Designing a nanobody against a Nematocida cytochrome b5 domain protein

The target is a cytochrome b5 heme-binding domain-containing protein from Nematocida.

Target sequence: MLHKKPRQYTLEEVSEHTAKDSCWIVLSNIVYDVTEYAKDHPGGSNIIYENAGKDCTDLFNTLHPWINYKKLLQNNLIGYIKKEQPEK

Starting nanobody, numbered sequentially rather than by an antibody scheme: EVQLVESGGRLVRTGGSLRLSCAASGRTISTDSLGWFRQAPGKEREVVAAISPSGDSTWHADFVKGRFTISRDNAKNTVYLQMNSLKPEDTAVYYCAAKEPGSEGLDFQYWGQGTQVTVSS

Backbone model:
Amino acid sequence: MLHKKPRQYTLEEVSEHTAKDSCWIVLSNIVYDVTEYAKDHPGGSNIIYENAGKDCTDLFNTLHPWINYKKLLQNNLIGYIKKEQPEK
Amino acid sequence: EVQLVESGGRLVRTGGSLRLSCAASGRTISTDSLGWFRQAPGKEREVVAAISPSGDSTWHADFVKGRFTISRDNAKNTVYLQMNSLKPEDTAVYYCAAKEPGSEGLDFQYWGQGTQVTVSS
Repeated sequence: MLHKKPRQYTLEEVSEHTAKDSCWIVLSNIVYDVTEYAKDHPGGSNIIYENAGKDCTDLFNTLHPWINYKKLLQNNLIGYIKKEQPEK
Repeated sequence: EVQLVESGGRLVRTGGSLRLSCAASGRTISTDSLGWFRQAPGKEREVVAAISPSGDSTWHADFVKGRFTISRDNAKNTVYLQMNSLKPEDTAVYYCAAKEPGSEGLDFQYWGQGTQVTVSS
């Protein structure tokens, strides 16, 4: 029943997921679990692993301005960043 | 045949500067997203810097921010990496890569063969 509303995370919580077996990124305040995506896409995994646990919006938009990442990563979405949590 | 050819890598002392160039042939890269990557022995290849097709947006990894600058010259079909304040940790083979506009996924389609940068103490 908790999944009836979107899960929310702080950037601090996301920053704990920097390992190859638990790897999260943030794009435009959306939290994606990209653990399996990075394993399946080795050409892109260096970008993901280096930026795991971080907001990657600027990098993604610089390299991939034509990609609709909401569609690309729709099955990897796990939640959203809390807007009321300033960066510590 | 599409080729990306890096040049400019050499041995330099700590604190020195280098400018890497990557010239493309067989394809006009003026509409591509471009990146510089590096790989030290025994380590994974890592993204160093990126530049958008227009050149209006750039990104630099935290470990090089303030020291390295990516730029492009579309008239010369070339991407550059200006490397200042070099450290021994910057020792690696540096690769340029190009991503076709409209391509799906996060992969780059074209890679250079690499140029060796060695930074001595």

All structures and outcomes described here are model predictions, and none comes from an experiment.

Trial 1. Problem: What do G105I and D107E, both in the binder's CDR3, do to the starting design? Solution: Predicted affinity rises, and this variant becomes the working design. Gly105 only grazes the target, whereas Ile105 nestles against its Tyr37, Phe60, His64 and Leu72. Glu107 rests on target Gly43, as the aspartate did. Covering that largely hydrophobic patch probably outweighs a salt bridge lost elsewhere, though this trial cannot divide the credit between the mutations.

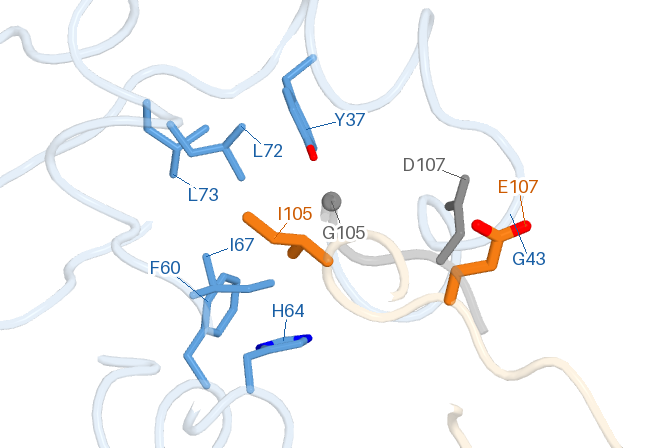
G105I and D107E, with old side chains in gray, new ones in orange and target residues, including Tyr37, Gly43, Phe60 and His64, in blue. Dashes in these pictures mark polar contacts in a single prediction; the text counts only contacts that most of the models share.

Trial 2. Problem: How does the working design respond to P101S and E104M in CDR3? Solution: The variant is a poorer predicted binder and is set aside. Ser101 still meets target Trp66, but Met104 gives up the glutamate's contact with target His41 and only brushes other residues. Either that loss or a looser loop without proline could be responsible.

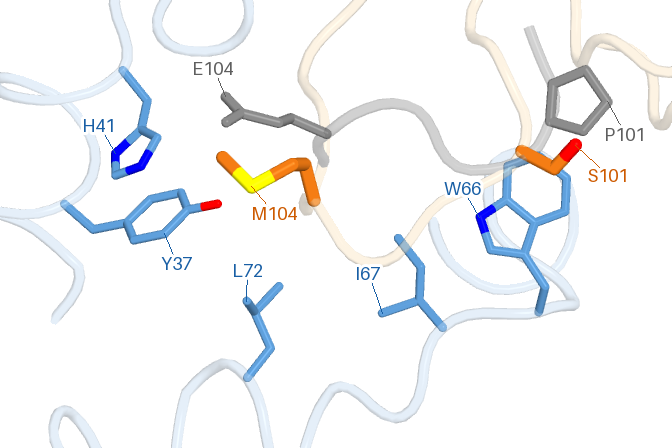
P101S and E104M near target Tyr37, His41 and Trp66.

Trial 3. Problem: What happens with S33L in CDR1 and G102I in CDR3? Solution: Predicted affinity falls sharply, so neither is kept. Binder Ser33 lies against target Leu63 and hydrogen-bonds to its backbone, while Gly102 skims target Trp66. Leucine's side chain cannot form that bond, and both mutations add bulk. The variant cannot be placed reliably on the target, however, so these causes remain guesses.

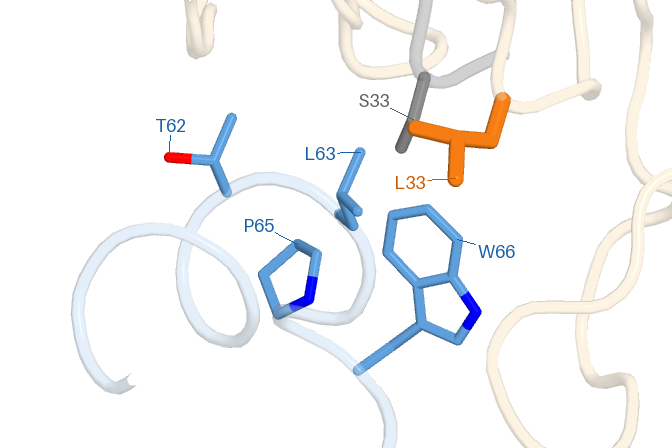
S33L with target Thr62, Leu63, Pro65 and Trp66.

Trial 4. Problem: What comes of pairing S52W in CDR2 with I105M in CDR3? Solution: The pair is far inferior by the score and is dropped. Beforehand, Ser52 lightly touches target Thr62 and Ile105 covers the hydrophobic patch. Afterward, the binding geometry is too uncertain to read. Tryptophan may be too large for its place, or flexible methionine may fit less snugly than isoleucine.

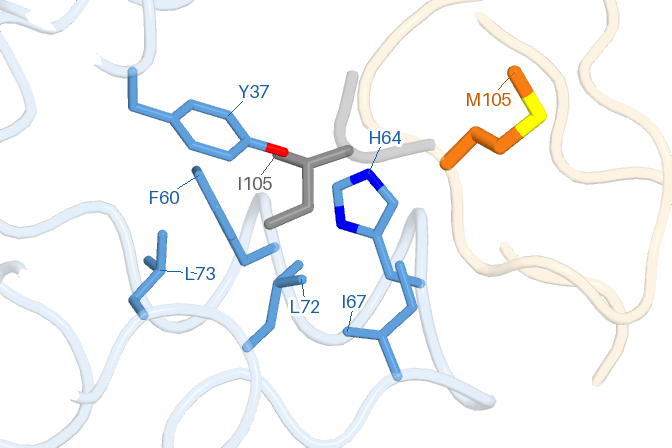
I105M, laid onto the earlier design's pose, near target Tyr37, Phe60, His64 and Leu72.

Trial 5. Problem: What does I105Q do on its own in CDR3? Solution: It underperforms in silico, and Ile105 stays. Glutamine finds no lasting contact where isoleucine engaged target Tyr37, Phe60, His64 and Leu72. The loop also trades a backbone hydrogen bond to target His64 for one to Trp66. A polar amide seems poorly matched to this patch of rings and hydrocarbon.

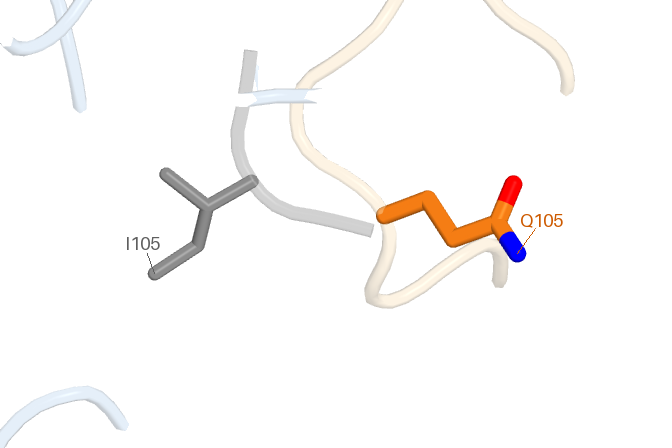
I105Q, with the old binder laid onto the new pose and no target residue near enough to draw.

Trial 6. Problem: And what about I105D at the same position? Solution: Predicted affinity falls, leaving the working design unchanged. Asp105 makes only glancing contacts and reaches neither Phe60 nor Leu72 of the target. The same hydrogen bond trade occurs as with glutamine. Burying a charge is costly, and the two trials together suggest that this site prefers a nonpolar side chain.

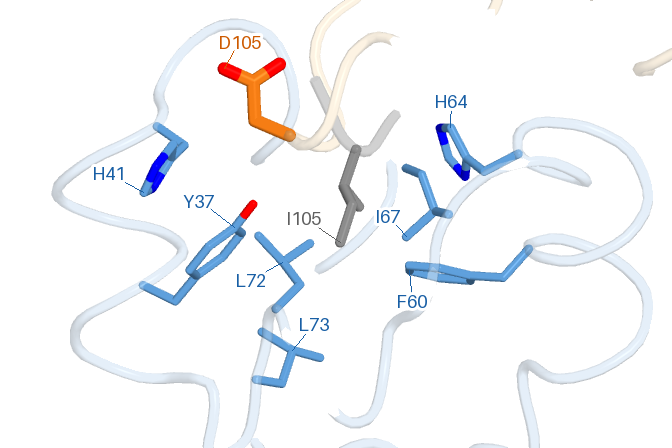
I105D with target Tyr37, His41, Phe60, His64 and Leu72.

Trial 7. Problem: How does E104Y, one step back along CDR3, fare? Solution: It is about level by the score and is not adopted. Tyrosine leans on target His41 just as glutamate does, and the backbone of binder Ile105 gains a hydrogen bond to target Tyr37. The negative charge at 104 appears dispensable, and the extra bond brings no clear advantage.

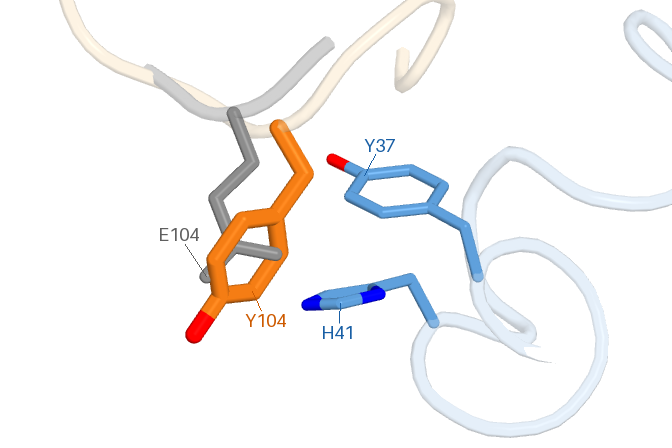
E104Y beside target Tyr37 and His41.

Trial 8. Problem: What follows from S33I in CDR1 together with L106G in CDR3? Solution: This is a much poorer predicted binder, and it is discarded. Isoleucine lacks the hydroxyl that Ser33 offers to the backbone of target Leu63. Glycine removes a side chain that touches target Ile47, Ile48, Phe60 and His64. With two changes and no trustworthy model of the complex, this trial cannot say which matters.

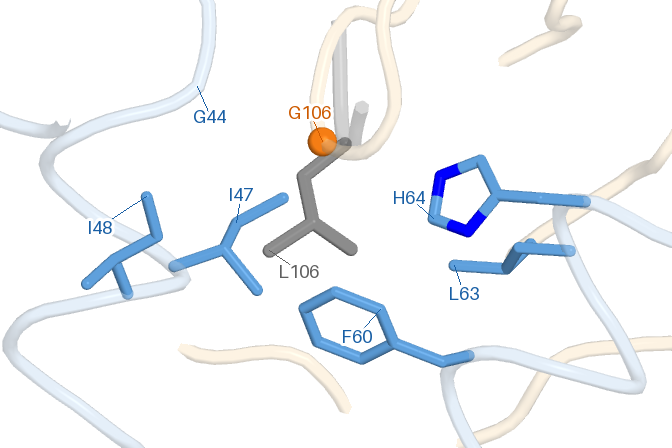
L106G, laid onto the earlier design's pose, near target Ile47, Ile48, Phe60 and His64.

Trial 9. Problem: What is the effect of K99L, near the start of CDR3? Solution: It outperforms the working design in silico and is carried forward. Lys99 contacts target His64, while Leu99 lies against both His64 and Trp66. Binder Ser103 also gains a backbone hydrogen bond to Trp66, and Ile105 now reaches target Ile48. The two target rings probably suit a compact hydrophobic neighbor better than a charged one.

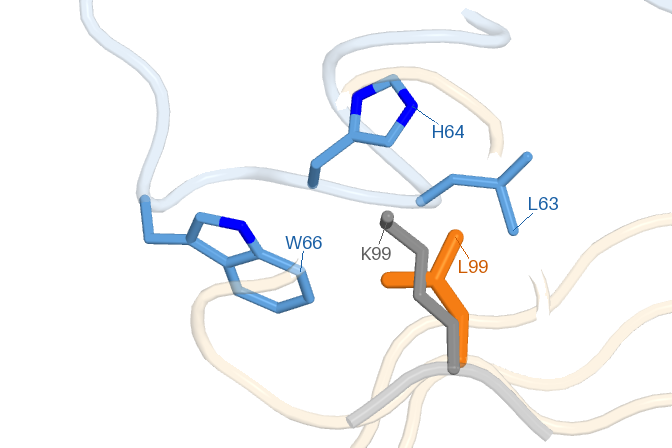
K99L with target Leu63, His64 and Trp66.

Trial 10. Problem: What does shortening a CDR3 side chain through E104D do? Solution: The variant is inferior by the score, so Glu104 remains. Glutamate only skirts the target here, whereas Asp104 hydrogen-bonds to target Tyr37 and presses against His41. These contacts look like gains and do not explain the result.

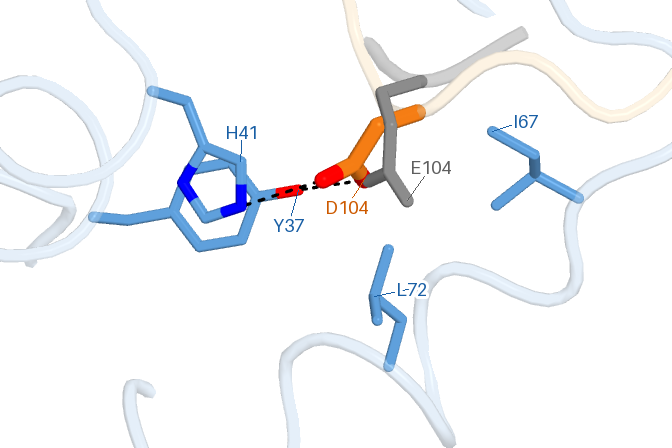
E104D near target Tyr37, His41, Ile67 and Leu72.

Trial 11. Problem: How do S33L in CDR1 and L99Q in CDR3 behave together? Solution: They underperform badly in silico and are not retained. No dependable binding arrangement emerges. Plausibly, the binder suffers from losing Ser33's hydrogen bond to target Leu63, from putting a polar group beside target His64 and Trp66, or from both.

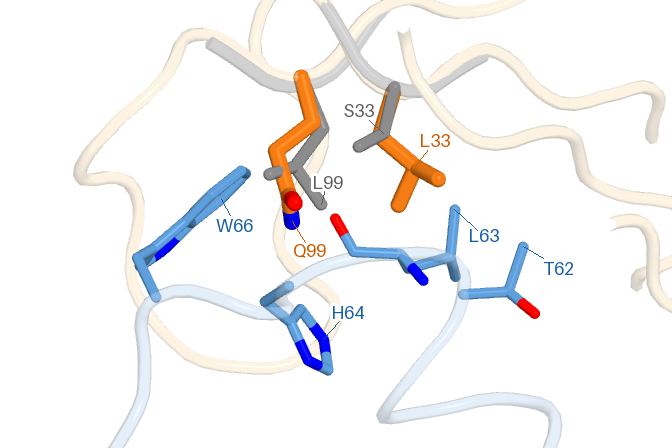
S33L and L99Q, laid onto the earlier design's pose, with target Thr62, Leu63, His64 and Trp66.

Trial 12. Problem: What about S33M in CDR1 with S103G in CDR3? Solution: Predicted affinity falls steeply, and both serines stay. The variant's position on the target is unresolved. Ser103 bonds to target Trp66 through its backbone, which glycine could still do, but methionine cannot reproduce Ser33's bond to target Leu63. Every variant with a larger residue at 33 has fared very poorly, which casts suspicion on that change, although it always comes with a second mutation.

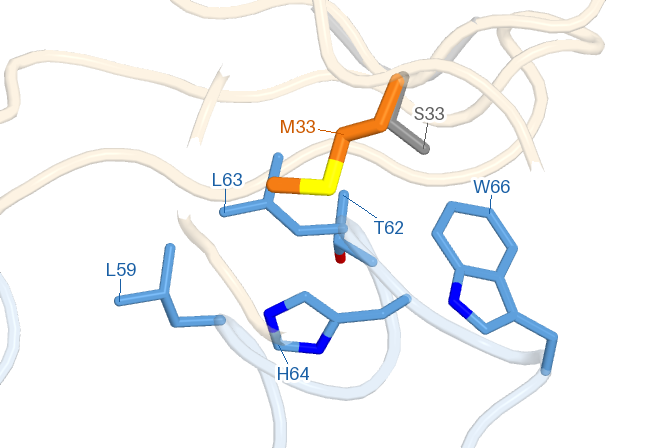
S33M, laid onto the earlier design's pose, near target Leu59, Thr62, Leu63 and Trp66.

Trial 13. Problem: What does L99S alone do in CDR3? Solution: It gives a poorer predicted binder, so Leu99 is kept. Serine still touches target Trp66 but loses His64, and binder Ile105 slips away from target Ile48. A small polar side chain probably cannot cover the two rings as leucine does.

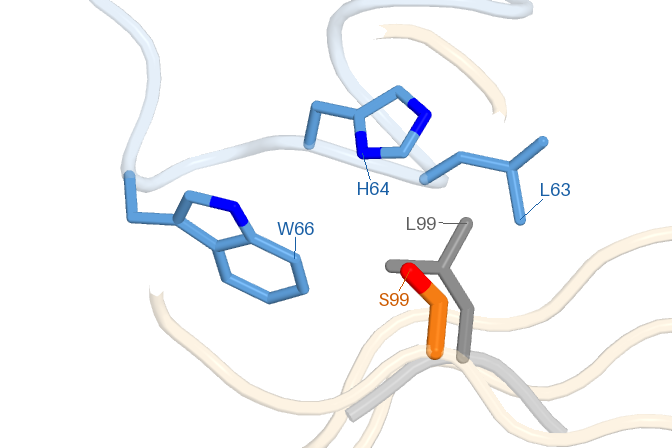
L99S with target Leu63, His64 and Trp66.

Trial 14. Problem: Where do S57G in CDR2 and G102A in CDR3 lead? Solution: The result is far inferior by the score and is set aside. Gly57 loses the serine's hydrogen bond to target Thr62, and Ala102 holds no stable contact where glycine brushed target Trp66. Binder Ser103's bond to Trp66 disappears too. New packing elsewhere apparently fails to compensate, and either mutation could be the main cause.

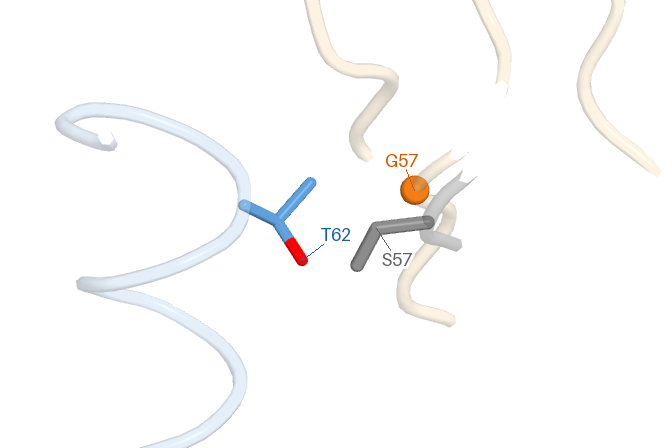
S57G beside target Thr62.

Trial 15. Problem: What difference does one added hydroxyl make, through A50S in CDR2? Solution: Predicted affinity falls a long way, and Ala50 stays. The alanine methyl sits against target Leu63, while serine only grazes that residue and nearby Leu59 and Thr62. Binder contacts with target Ile48 and Glu50 are lost as well. The likely explanation is a snug, nonpolar spot where a hydroxyl sheds water without finding a partner.

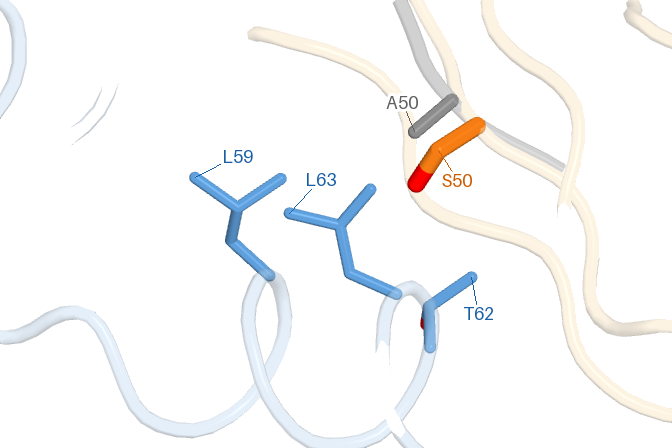
A50S with target Leu59, Thr62 and Leu63.

Trial 16. Problem: How does CDR3 take E104K and L106I? Solution: The pair underperforms in silico and is dropped. Lys104 stays at the margin of the interface, like the glutamate. Ile106 keeps the backbone hydrogen bond to target His64, but both it and Ile105 lose touch with target Ile48. That loss may matter, though the charge reversal cannot be ruled out.

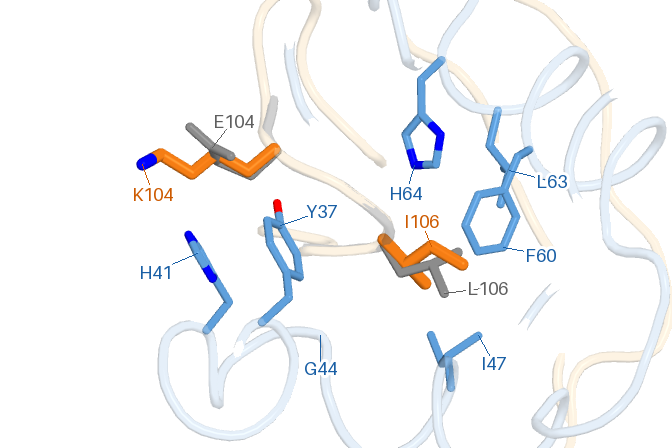
E104K and L106I near target Tyr37, His41, Ile47, Phe60 and His64.

Trial 17. Problem: What happens when L106G is made by itself in CDR3? Solution: The variant is superior by the score and becomes the working design. Glycine gives up leucine's packing against target Ile47, Ile48 and Phe60 but preserves the backbone hydrogen bond to His64. Binder framework residue Val47 picks up target Ile47 as binder Phe108 lets go of it. The contacts do not readily explain the gain, although glycine may let the loop settle with less strain. The result also points toward S33I as the trouble in trial 8, with the caveat that position 99 was then lysine.

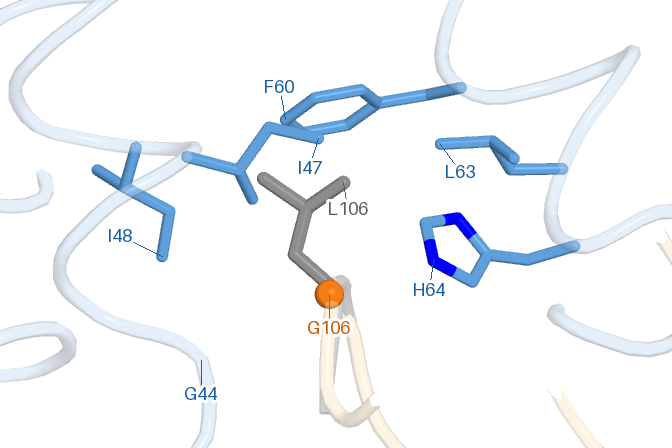
L106G with target Ile47, Ile48, Phe60 and His64.

Trial 18. Problem: What does L34F in CDR1 change? Solution: Predicted affinity holds about steady, and Leu34 is retained. Both side chains make only marginal contact with target Leu63, so this position probably contributes little directly. Binder Leu99 loses its contact with target His64 at no evident cost.

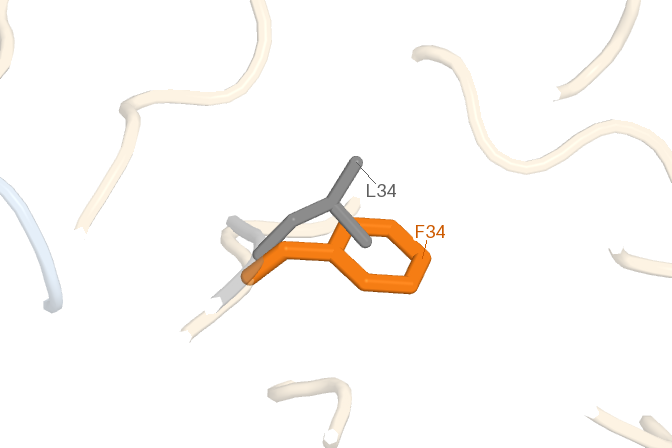
L34F, with no target residue near enough to draw.

The best design overall is the one from trial 17. It carries K99L, G105I, L106G and D107E, is a far better predicted binder than the starting nanobody, and has a confidently modelled interface.

Final sequence: EVQLVESGGRLVRTGGSLRLSCAASGRTISTDSLGWFRQAPGKEREVVAAISPSGDSTWHADFVKGRFTISRDNAKNTVYLQMNSLKPEDTAVYYCAALEPGSEIGEFQYWGQGTQVTVSS

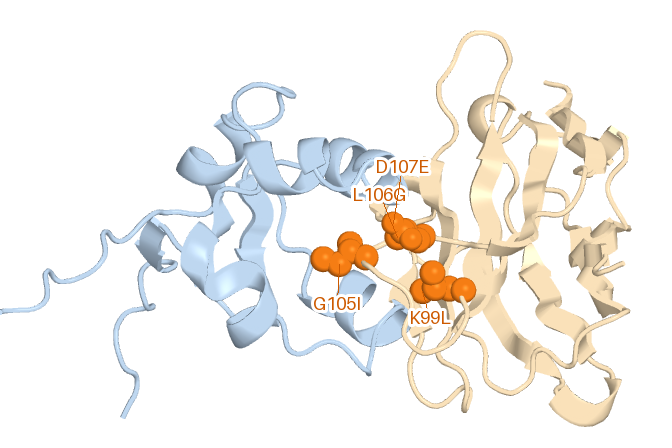
The final complex, with the target in pale blue, the binder in pale orange and side chains that differ from the start as orange spheres.

So what does this target want from a binder? Around its Thr62 and Leu63, the predictions favor small, closely matched side chains. Binder Ala50 supplies a methyl against Leu63, and Ser33 and Ser57 supply hydrogen bonds, though the case for both serines rests on paired mutations. Binder Trp59 on target Asp58 and Leu59, Phe108 on target Leu63, and Val47 on target Ile47 and Glu50 add contacts that no trial tests directly.

In CDR3, the predictions favor branched hydrophobic residues at two places: leucine at 99, against target His64 and Trp66, and isoleucine at 105, on the target patch formed by Tyr37, Ile48, Phe60, His64, Tyr69 and Leu72. Binder positions 103 and 106 hydrogen-bond through their backbones, and glycine is preferred to leucine at 106.

The predictions argue against polar or charged residues at binder positions 99 and 105, a hydroxyl at 50 and, less directly, bulk at 33. None of the changes tried at 34 or 104 helps. Extra contacts alone are an unreliable guide here, since predicted affinity falls when Asp104 adds them and rises when Gly106 gives them up.